The target, a transcription factor zinc-finger domain-containing protein from a Candidatus Rokubacteria bacterium, or possibly one domain of it: MYAIPPRLEVAPEPQLTGVSCPDCGGSLSVEPEGKRADLVFKCRVGHTYSVTELLVAKEERLHARLWTAYTAMMELEALLHDLAAREANEDGRQRYAQRGEVARRQAGRLRRLIEDDTPLTLPAEGDAT

The starting design, an 80-residue minibinder: DDEELEKELIEFIKSLKEKIKKLLNNKGSKLYKRRKRWLIKHYKSIKKVYKIYAKHYEISEELKEAFKELEKVYKELKKQ

In silico complex, binder last:
Amino acid sequence: MYAIPPRLEVAPEPQLTGVSCPDCGGSLSVEPEGKRADLVFKCRVGHTYSVTELLVAKEERLHARLWTAYTAMMELEALLHDLAAREANEDGRQRYAQRGEVARRQAGRLRRLIEDDTPLTLPAEGDAT
Amino acid sequence: DDEELEKELIEFIKSLKEKIKKLLNNKGSKLYKRRKRWLIKHYKSIKKVYKIYAKHYEISEELKEAFKELEKVYKELKKQ
């Protein structure tokens, strides 16, 4: 059923959320939509999200950033490994090796965060919760 | 220390393989398409890490086999 818009201007003003758009990185505003006042998030370039869509997208971005950090840590470890192998000074070799061990430990911590697939923000599938 | 790094990578690869297998056994899930997209990206990331490791270390047969098995389930996932 189409509806004739109310003559009264009752829609609340969109409010800035301080939350970035998962697609473009721009600021999201939020406003209620429809009679149930379901929240809709919108960025300036037109990306829109329900609450569920936003939560899923933000968690996906979080995991992508964890993977980026893990990869960077593994690259740093590999660099330190090579620098240790090329260093003529014994104290320098030990310093590089010690930093490599730190990188390995931190990579393990990042791995464990990535492997923990317990949703931080995802609602249960379905509306029954 | 090199043995510990390799062990960690092997376990990570095996964990990702099992997640892909679990998704393939749950194709009816409402989250299937999103989870598939996620695991494809994870595979690409771990492949990059594997290549970094291979440039700087000798690759054990255990590590080679772990990655080969992961690649098999990834290819099955992509066939859809």

The site is largely helical. The target's Trp67, Tyr70, Met74 and Ile114 offer nonpolar surface, bordered by acids such as Glu60, Glu75 and Glu77 and by the basic Arg104 and Arg111. The binder meets it mainly through its first two helices. All structures and binding outcomes here are computed, not measured.

Each candidate is compared with the incumbent, the best design so far. Mutations are always in the binder, and the partners they contact belong to the target.

## Candidate 1

In Asp1Trp/Ile52Arg, the outgoing Asp1 grazes the target's Glu101 and Arg104, while Ile52 rests against Glu75. Once the pair is introduced, the design becomes a far weaker binder in prediction. No reliable pose emerges. Arginine might seem suited to a neighboring glutamate, but either enlarged side chain could be hard to accommodate.

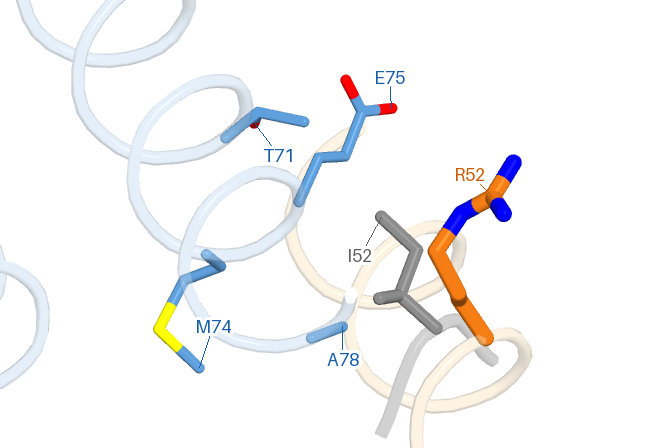
Ile52Arg, overlaid on the incumbent's pose near Thr71, Met74 and Glu75, with the old side chain gray, the new one orange and target residues blue. Here and below, any dashes link polar atoms that lie close in one sampled model; some don't hold up in repeat predictions, and the text doesn't count them.

## Candidate 2

Glu11Asp/Trp38Gln/Tyr57Arg replaces a glutamate brushing the target's Arg111 and Glu115, a tryptophan against His63, and a tyrosine that hydrogen-bonds to Glu77 and leans on His81. The predicted outcome for target engagement is an improvement, and this becomes the incumbent.

Arg57 forms a salt bridge with Glu77 and hydrogen-bonds to His81, despite the like charge of Arg104 nearby. Gln38 hydrogen-bonds to Glu60, while Asp11 stays marginal. Better pairing with the target's acids plausibly helps, though no mutation is isolated.

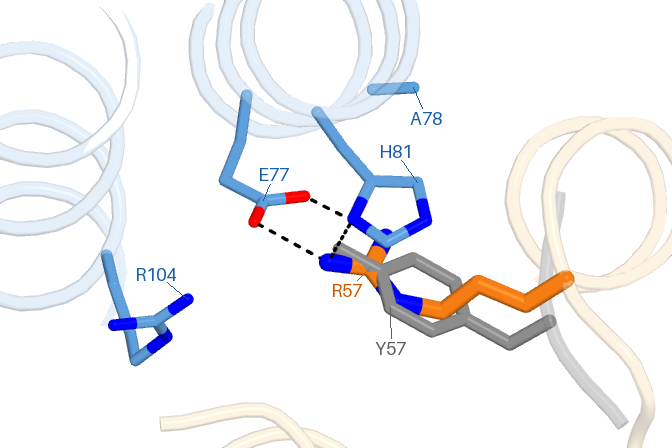
Tyr57Arg beside the target's Glu77, His81 and Arg104.

## Candidate 3

Asp2Ser/Ile46Val alters an aspartate that bridges to the target's Arg104 in the starting design and an isoleucine lying on Trp67. For this pair, the model expects binding to fall sharply. It cannot place the binder with confidence. Losing a charge or trimming the cover over the indole ring could each be responsible.

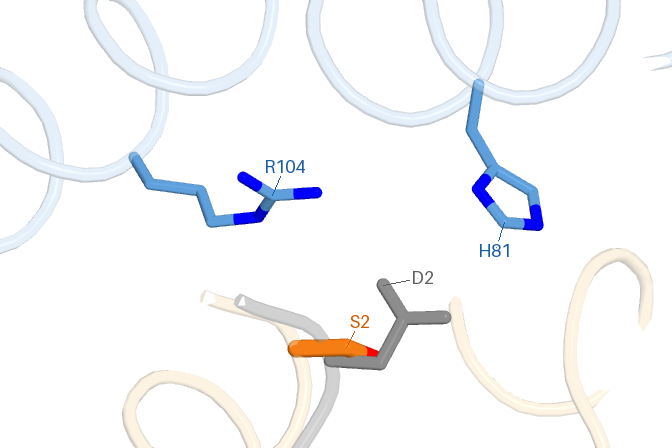
Asp2Ser near the target's His81 and Arg104.

## Candidate 4

In Glu8Leu/Arg34Trp/Tyr53Leu, Glu8 starts out salt-bridged to the target's Arg111, Arg34 touches Val56 and bridges to Glu60, and Tyr53 skims Met74. With these mutations, the design is predicted to bind much more weakly. There is no dependable pose, perhaps because two charge pairs give way to hydrophobic groups at once.

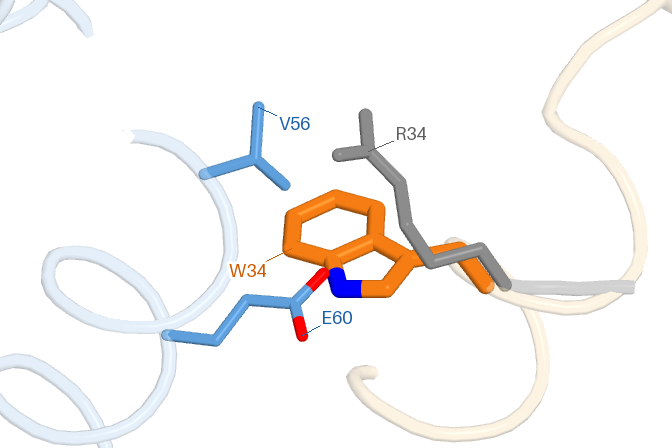
Arg34Trp, overlaid on the incumbent's pose beside the target's Val56 and Glu60.

## Candidate 5

Leu5Ala/Lys48Glu/Tyr53Lys changes a leucine nestled among the target's Met74, Glu77 and Arg104, a lysine touching Thr71 and paired with Glu75, and the tyrosine near Met74. The computed outcome is a large loss of engagement. The binder finds no convincing placement. Alanine probably leaves a gap, and Glu48 would face another acid.

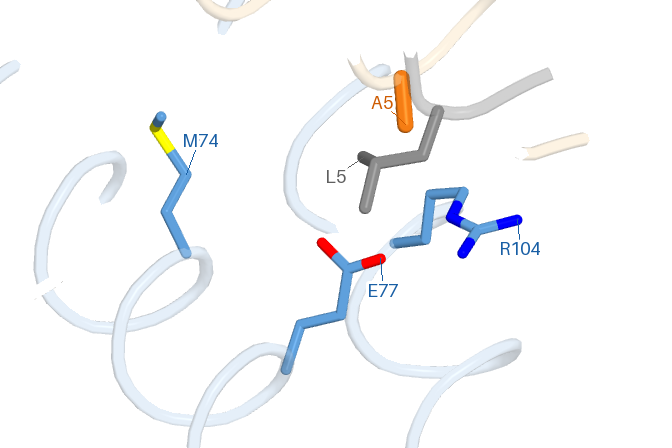
Leu5Ala among the target's Met74, Glu77 and Arg104.

## Candidate 6

Arg34Trp/Val49Met revisits the arginine at the target's Val56 and Glu60, together with a valine seated against Tyr70, Thr71 and Met74. Here the model expects binding to drop steeply. The pose is unresolved. Methionine may overfill the valine's space, but Trp34, also present in candidate 4, is an equally plausible cause.

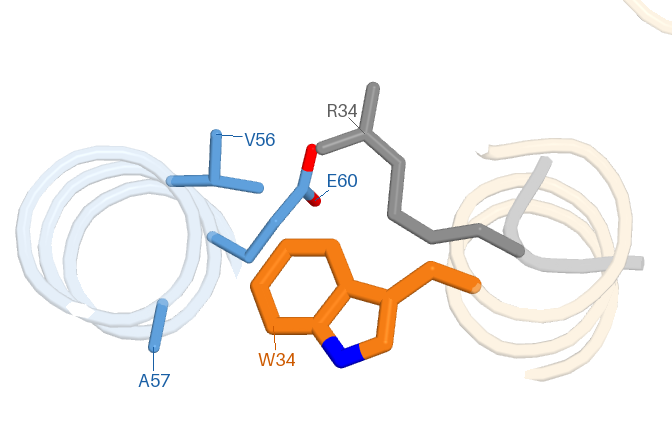
Arg34Trp near the target's Val56, Ala57 and Glu60.

## Candidate 7

In Gln38Asn/Ser45Glu, the original glutamine hydrogen-bonds to the target's Glu60 and the serine touches Trp67. Once both are replaced, the design becomes a weaker predicted binder.

Asn38, one methylene shorter, hardly reaches Glu60, and Glu45 trades Trp67 for a hydrogen bond to Thr71. Farther off, the hydrogen bonds from binder Ser15 to Glu115 and from His56 to Asp82 disappear. The new bond apparently cannot repay these losses.

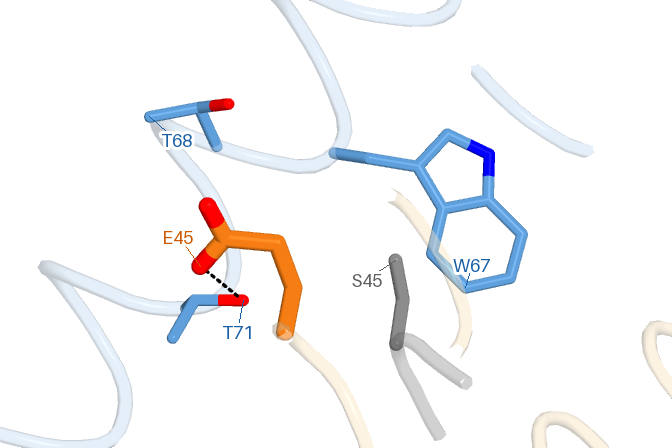
Ser45Glu beside the target's Trp67, Thr68 and Thr71.

## Candidate 8

Leu5Tyr/Arg34Met/Val49Phe replaces the leucine and valine that share the target's Met74, plus the arginine paired with Glu60. The modelled outcome for engagement is a heavy loss.

The binder shifts. Tyr5 keeps the leucine's partners and adds a hydrogen bond to Glu77, but Phe49 leaves Tyr70 and Thr71 for Ala78, and Met34 moves to Pro22. Two new rings beside Met74 may push the helices out of register.

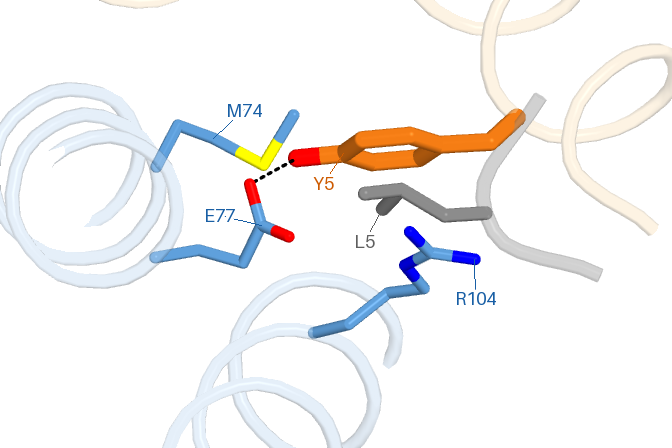
Leu5Tyr among the target's Met74, Glu77 and Arg104.

## Candidate 9

In Asp1Ser/Tyr32Phe/Ser45Asn, Asp1 grazes the target's Arg104, Tyr32 has no persistent partner, and Ser45 touches Trp67. For this trio, the model expects binding to rise, and it becomes the incumbent.

Ser1 makes a backbone hydrogen bond with Glu101, Asn45 stays on Trp67, and Phe32 remains unengaged. Binder Glu8 gains a salt bridge to Arg104, which Glu4 also contacts. Removing an acid near Glu101 may let the first helix settle, outweighing the polar bonds lost by binder Gln38, His42 and Lys48.

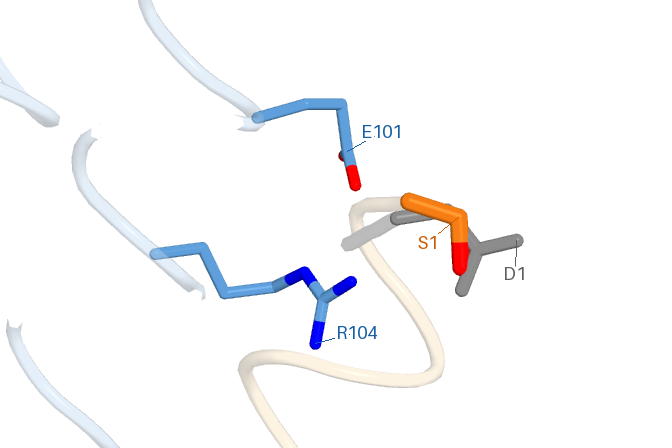
Asp1Ser near the target's Glu101 and Arg104.

## Candidate 10

Glu4Gln/Glu8Gln/Phe12Ala changes both acids paired with the target's Arg104 and a phenylalanine that contacts Trp67, Tyr70, Arg111, Ile114 and Glu115. Once these are introduced, the design becomes a far weaker binder in the model. No credible pose remains. Neutralizing the acids and removing the ring probably strips away both electrostatic and hydrophobic support.

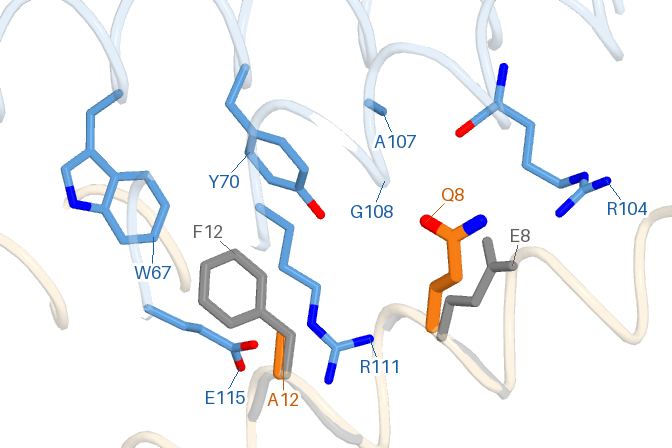
Phe12Ala and Glu8Gln, overlaid on the incumbent's pose near the target's Trp67, Tyr70, Arg104 and Arg111.

## Candidate 11

In His56Glu/Arg57Ile, the histidine lies on the target's Ala78 and hydrogen-bonds to Asp82, while the arginine holds Glu77 and His81. The predicted outcome is a severe loss of engagement. The binder's position becomes uncertain. Glu56 would likely repel Asp82, and isoleucine cannot supply the arginine's polar bonds.

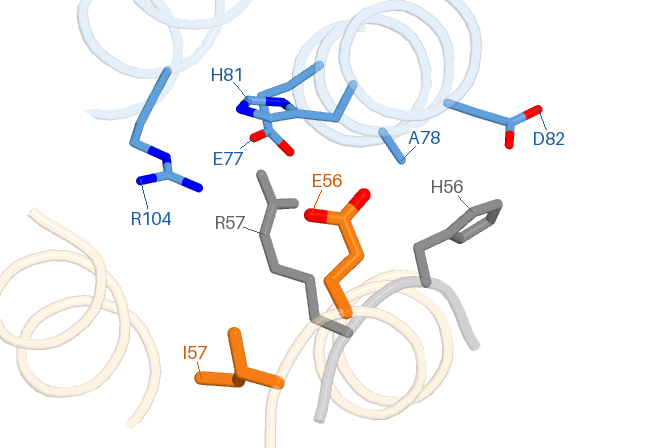
His56Glu and Arg57Ile near the target's Glu77, His81 and Asp82.

## Candidate 12

Glu8Ala/Arg34His replaces an acid engaging the target's Arg104 and Arg111, and an arginine that now only leans on Val56. For these two, the model expects binding to fall.

Ala8 scarcely meets Arg111, and His34 touches Glu60 instead of Val56. Arg104 also loses binder Glu4 and pairs with Asp2. That substitute bridge seems a poor exchange for two glutamates.

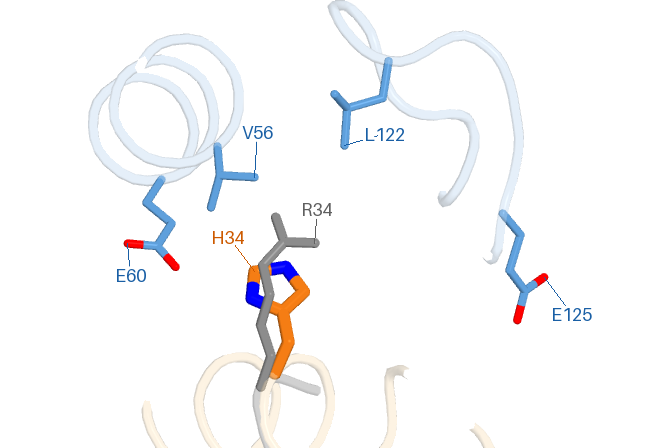
Arg34His near the target's Val56, Glu60 and Leu122.

## Candidate 13

In Lys14Glu/Leu31Tyr/Arg34Leu, Lys14 has no lasting partner, Leu31 touches the target's Glu125, and Arg34 rests on Val56. So mutated, the design is predicted to bind neither more tightly nor more weakly, and the incumbent stays.

Glu14 remains free, Tyr31 moves to Leu122, and Leu34 keeps Val56. With the Glu60 bridge already gone, position 34 appears not to need a charge.

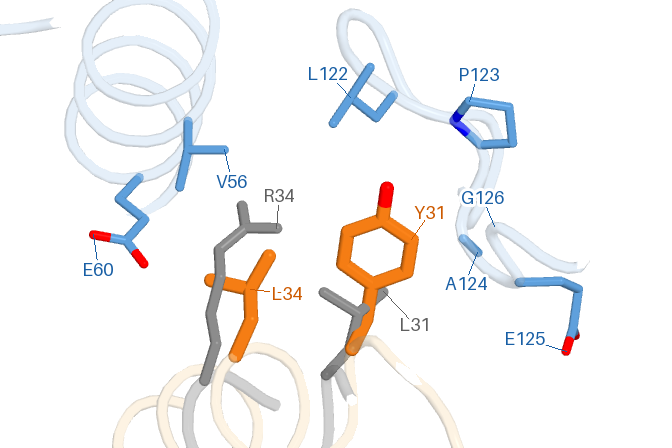
Arg34Leu and Leu31Tyr near the target's Val56, Leu122 and Glu125.

## Candidate 14

Ser1Glu/Leu5Lys/Leu9Phe alters the residue backbone-bonded to the target's Glu101, the leucine against Met74, Glu77 and Arg104, and a leucine just reaching Tyr70. The computed outcome for engagement is a large loss.

The pose moves. Glu1 disengages, Lys5 retains only Arg104, Phe9 gains nothing, and binder Glu4 loses its salt bridge. Like charges, Glu1 near Glu101 and Lys5 beside Arg104, may dislodge this end of the helix.

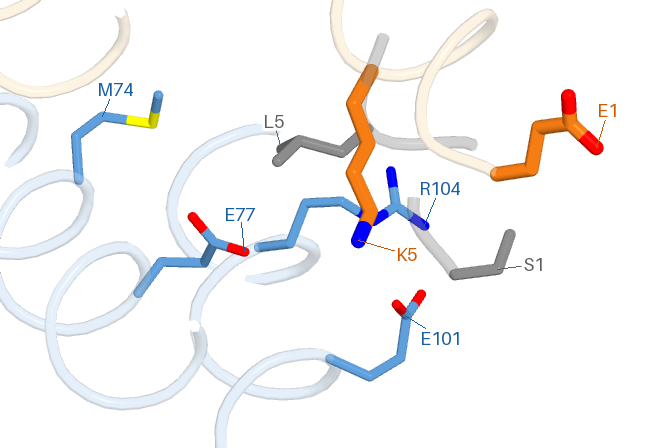
Leu5Lys and Ser1Glu near the target's Met74, Glu77, Glu101 and Arg104.

## Candidate 15

In Glu4Lys/Phe12Asp/Leu31Asp, Glu4 initially pairs with the target's Arg104, Phe12 spans the patch around Trp67 and Tyr70, and Leu31 touches Glu125. The model expects binding to decline.

Lys4 sets a positive charge beside Arg104, and Asp31 loses contact. Asp12 bridges to Arg111 but abandons the aromatic patch. Even with another new bridge, from binder Lys19 to Glu115, ion pairs seem unable to offset the repulsion and lost packing.

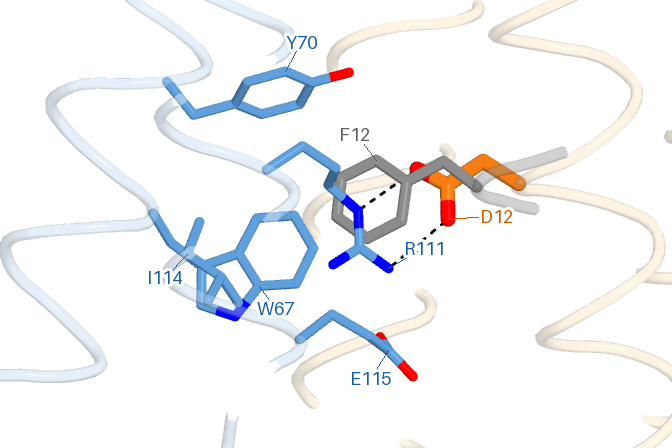
Phe12Asp among the target's Trp67, Tyr70, Arg111 and Ile114.

## Candidate 16

Phe12Leu/Leu31Gln/Arg57Gly changes the same phenylalanine, the leucine at the target's Glu125, and the arginine bonded to Glu77 and His81. Once all three are in place, the design becomes a much weaker predicted binder. No pose is trustworthy. Leucine may cover the aromatic patch poorly, but glycine also erases a polar anchor, so the cause is ambiguous.

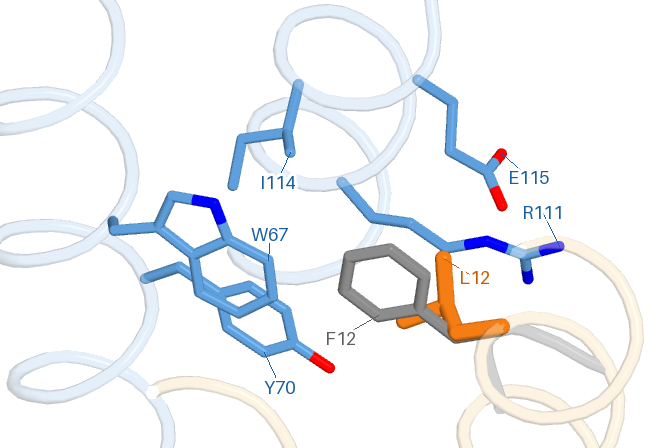
Phe12Leu, overlaid on the incumbent's pose among the target's Trp67, Tyr70 and Arg111.

## Candidate 17

In Ser15Asn/His42Asp, the serine hydrogen-bonds to the target's Glu115 and the histidine lies against Trp67. The predicted outcome for engagement is an improvement, and the pair is carried forward.

Asp42 keeps touching Trp67 and hydrogen-bonds to both it and His63, which binder Gln38 now contacts too. Asn15 rests on Glu115 without the serine's bond. A compact carboxylate suits the two rings' NH donors and is the likelier contributor, though it is not tested alone.

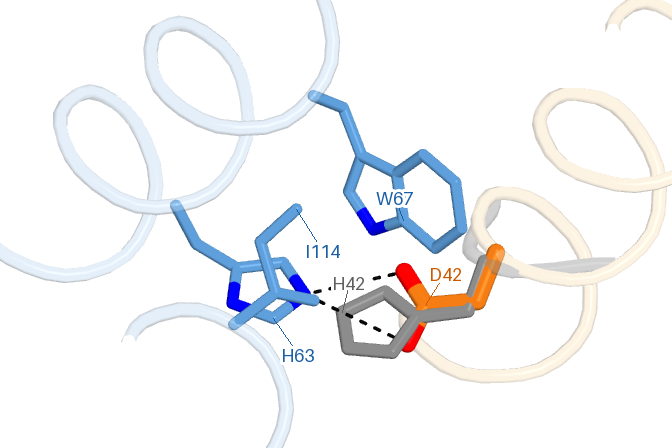
His42Asp beside the target's His63, Trp67 and Ile114.

## Candidate 18

Ile46Met/Lys75Glu replaces the isoleucine on the target's Trp67 and a third-helix lysine with no regular partner. For this pair, the model expects binding to hold, and the incumbent is retained. Met46 still covers Trp67, and the binder's new Glu75 stays clear of the target. Either sizeable nonpolar side chain seems adequate at position 46.

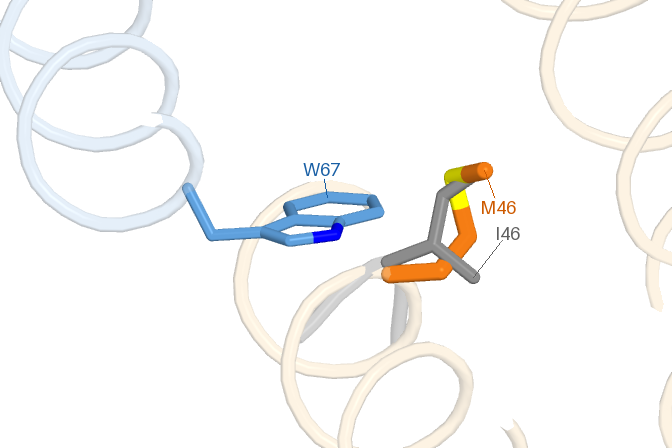
Ile46Met against the target's Trp67.

## What the target favors

The best design overall is candidate 17: SDEELEKELIDFIKNLKEKIKKLLNNKGSKLFKRRKRQLIKDYKNIKKVYKIYAKHREISEELKEAFKELEKVYKELKKQ

It carries Asp1Ser/Glu11Asp/Ser15Asn/Tyr32Phe/Trp38Gln/His42Asp/Ser45Asn/Tyr57Arg and is predicted to bind far better than the start, with a confidently modelled interface.

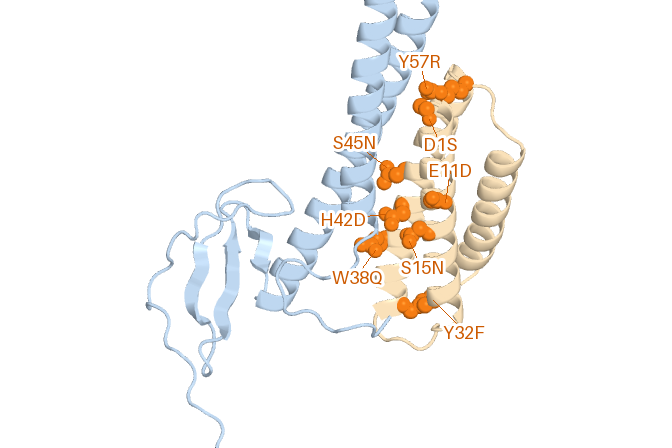
The final complex, with the target pale blue, the binder pale orange and side chains that differ from the start as orange spheres.

Because mutations come in groups, preferences at single positions remain inferences. The predictions favor a fitted nonpolar center: binder Phe12 across the target's Trp67, Tyr70 and Ile114, Leu5 and Val49 against Met74, and isoleucine or methionine at 46 on Trp67.

Around it, they favor matched polar groups: binder Glu4 and Glu8 for Arg104, Asp42 for His63 and Trp67, His56 for Asp82, Arg57 for Glu77 and His81, and Lys19 for Asp117. Small neutral side chains suit binder positions 1 and 45, while 14, 31 and 34 tolerate some change.

They disfavor shrinking or charging Leu5 and Phe12, enlarging Val49, placing tryptophan at 34, and setting like charges against the target's Arg104 or Asp82 without compensating contacts.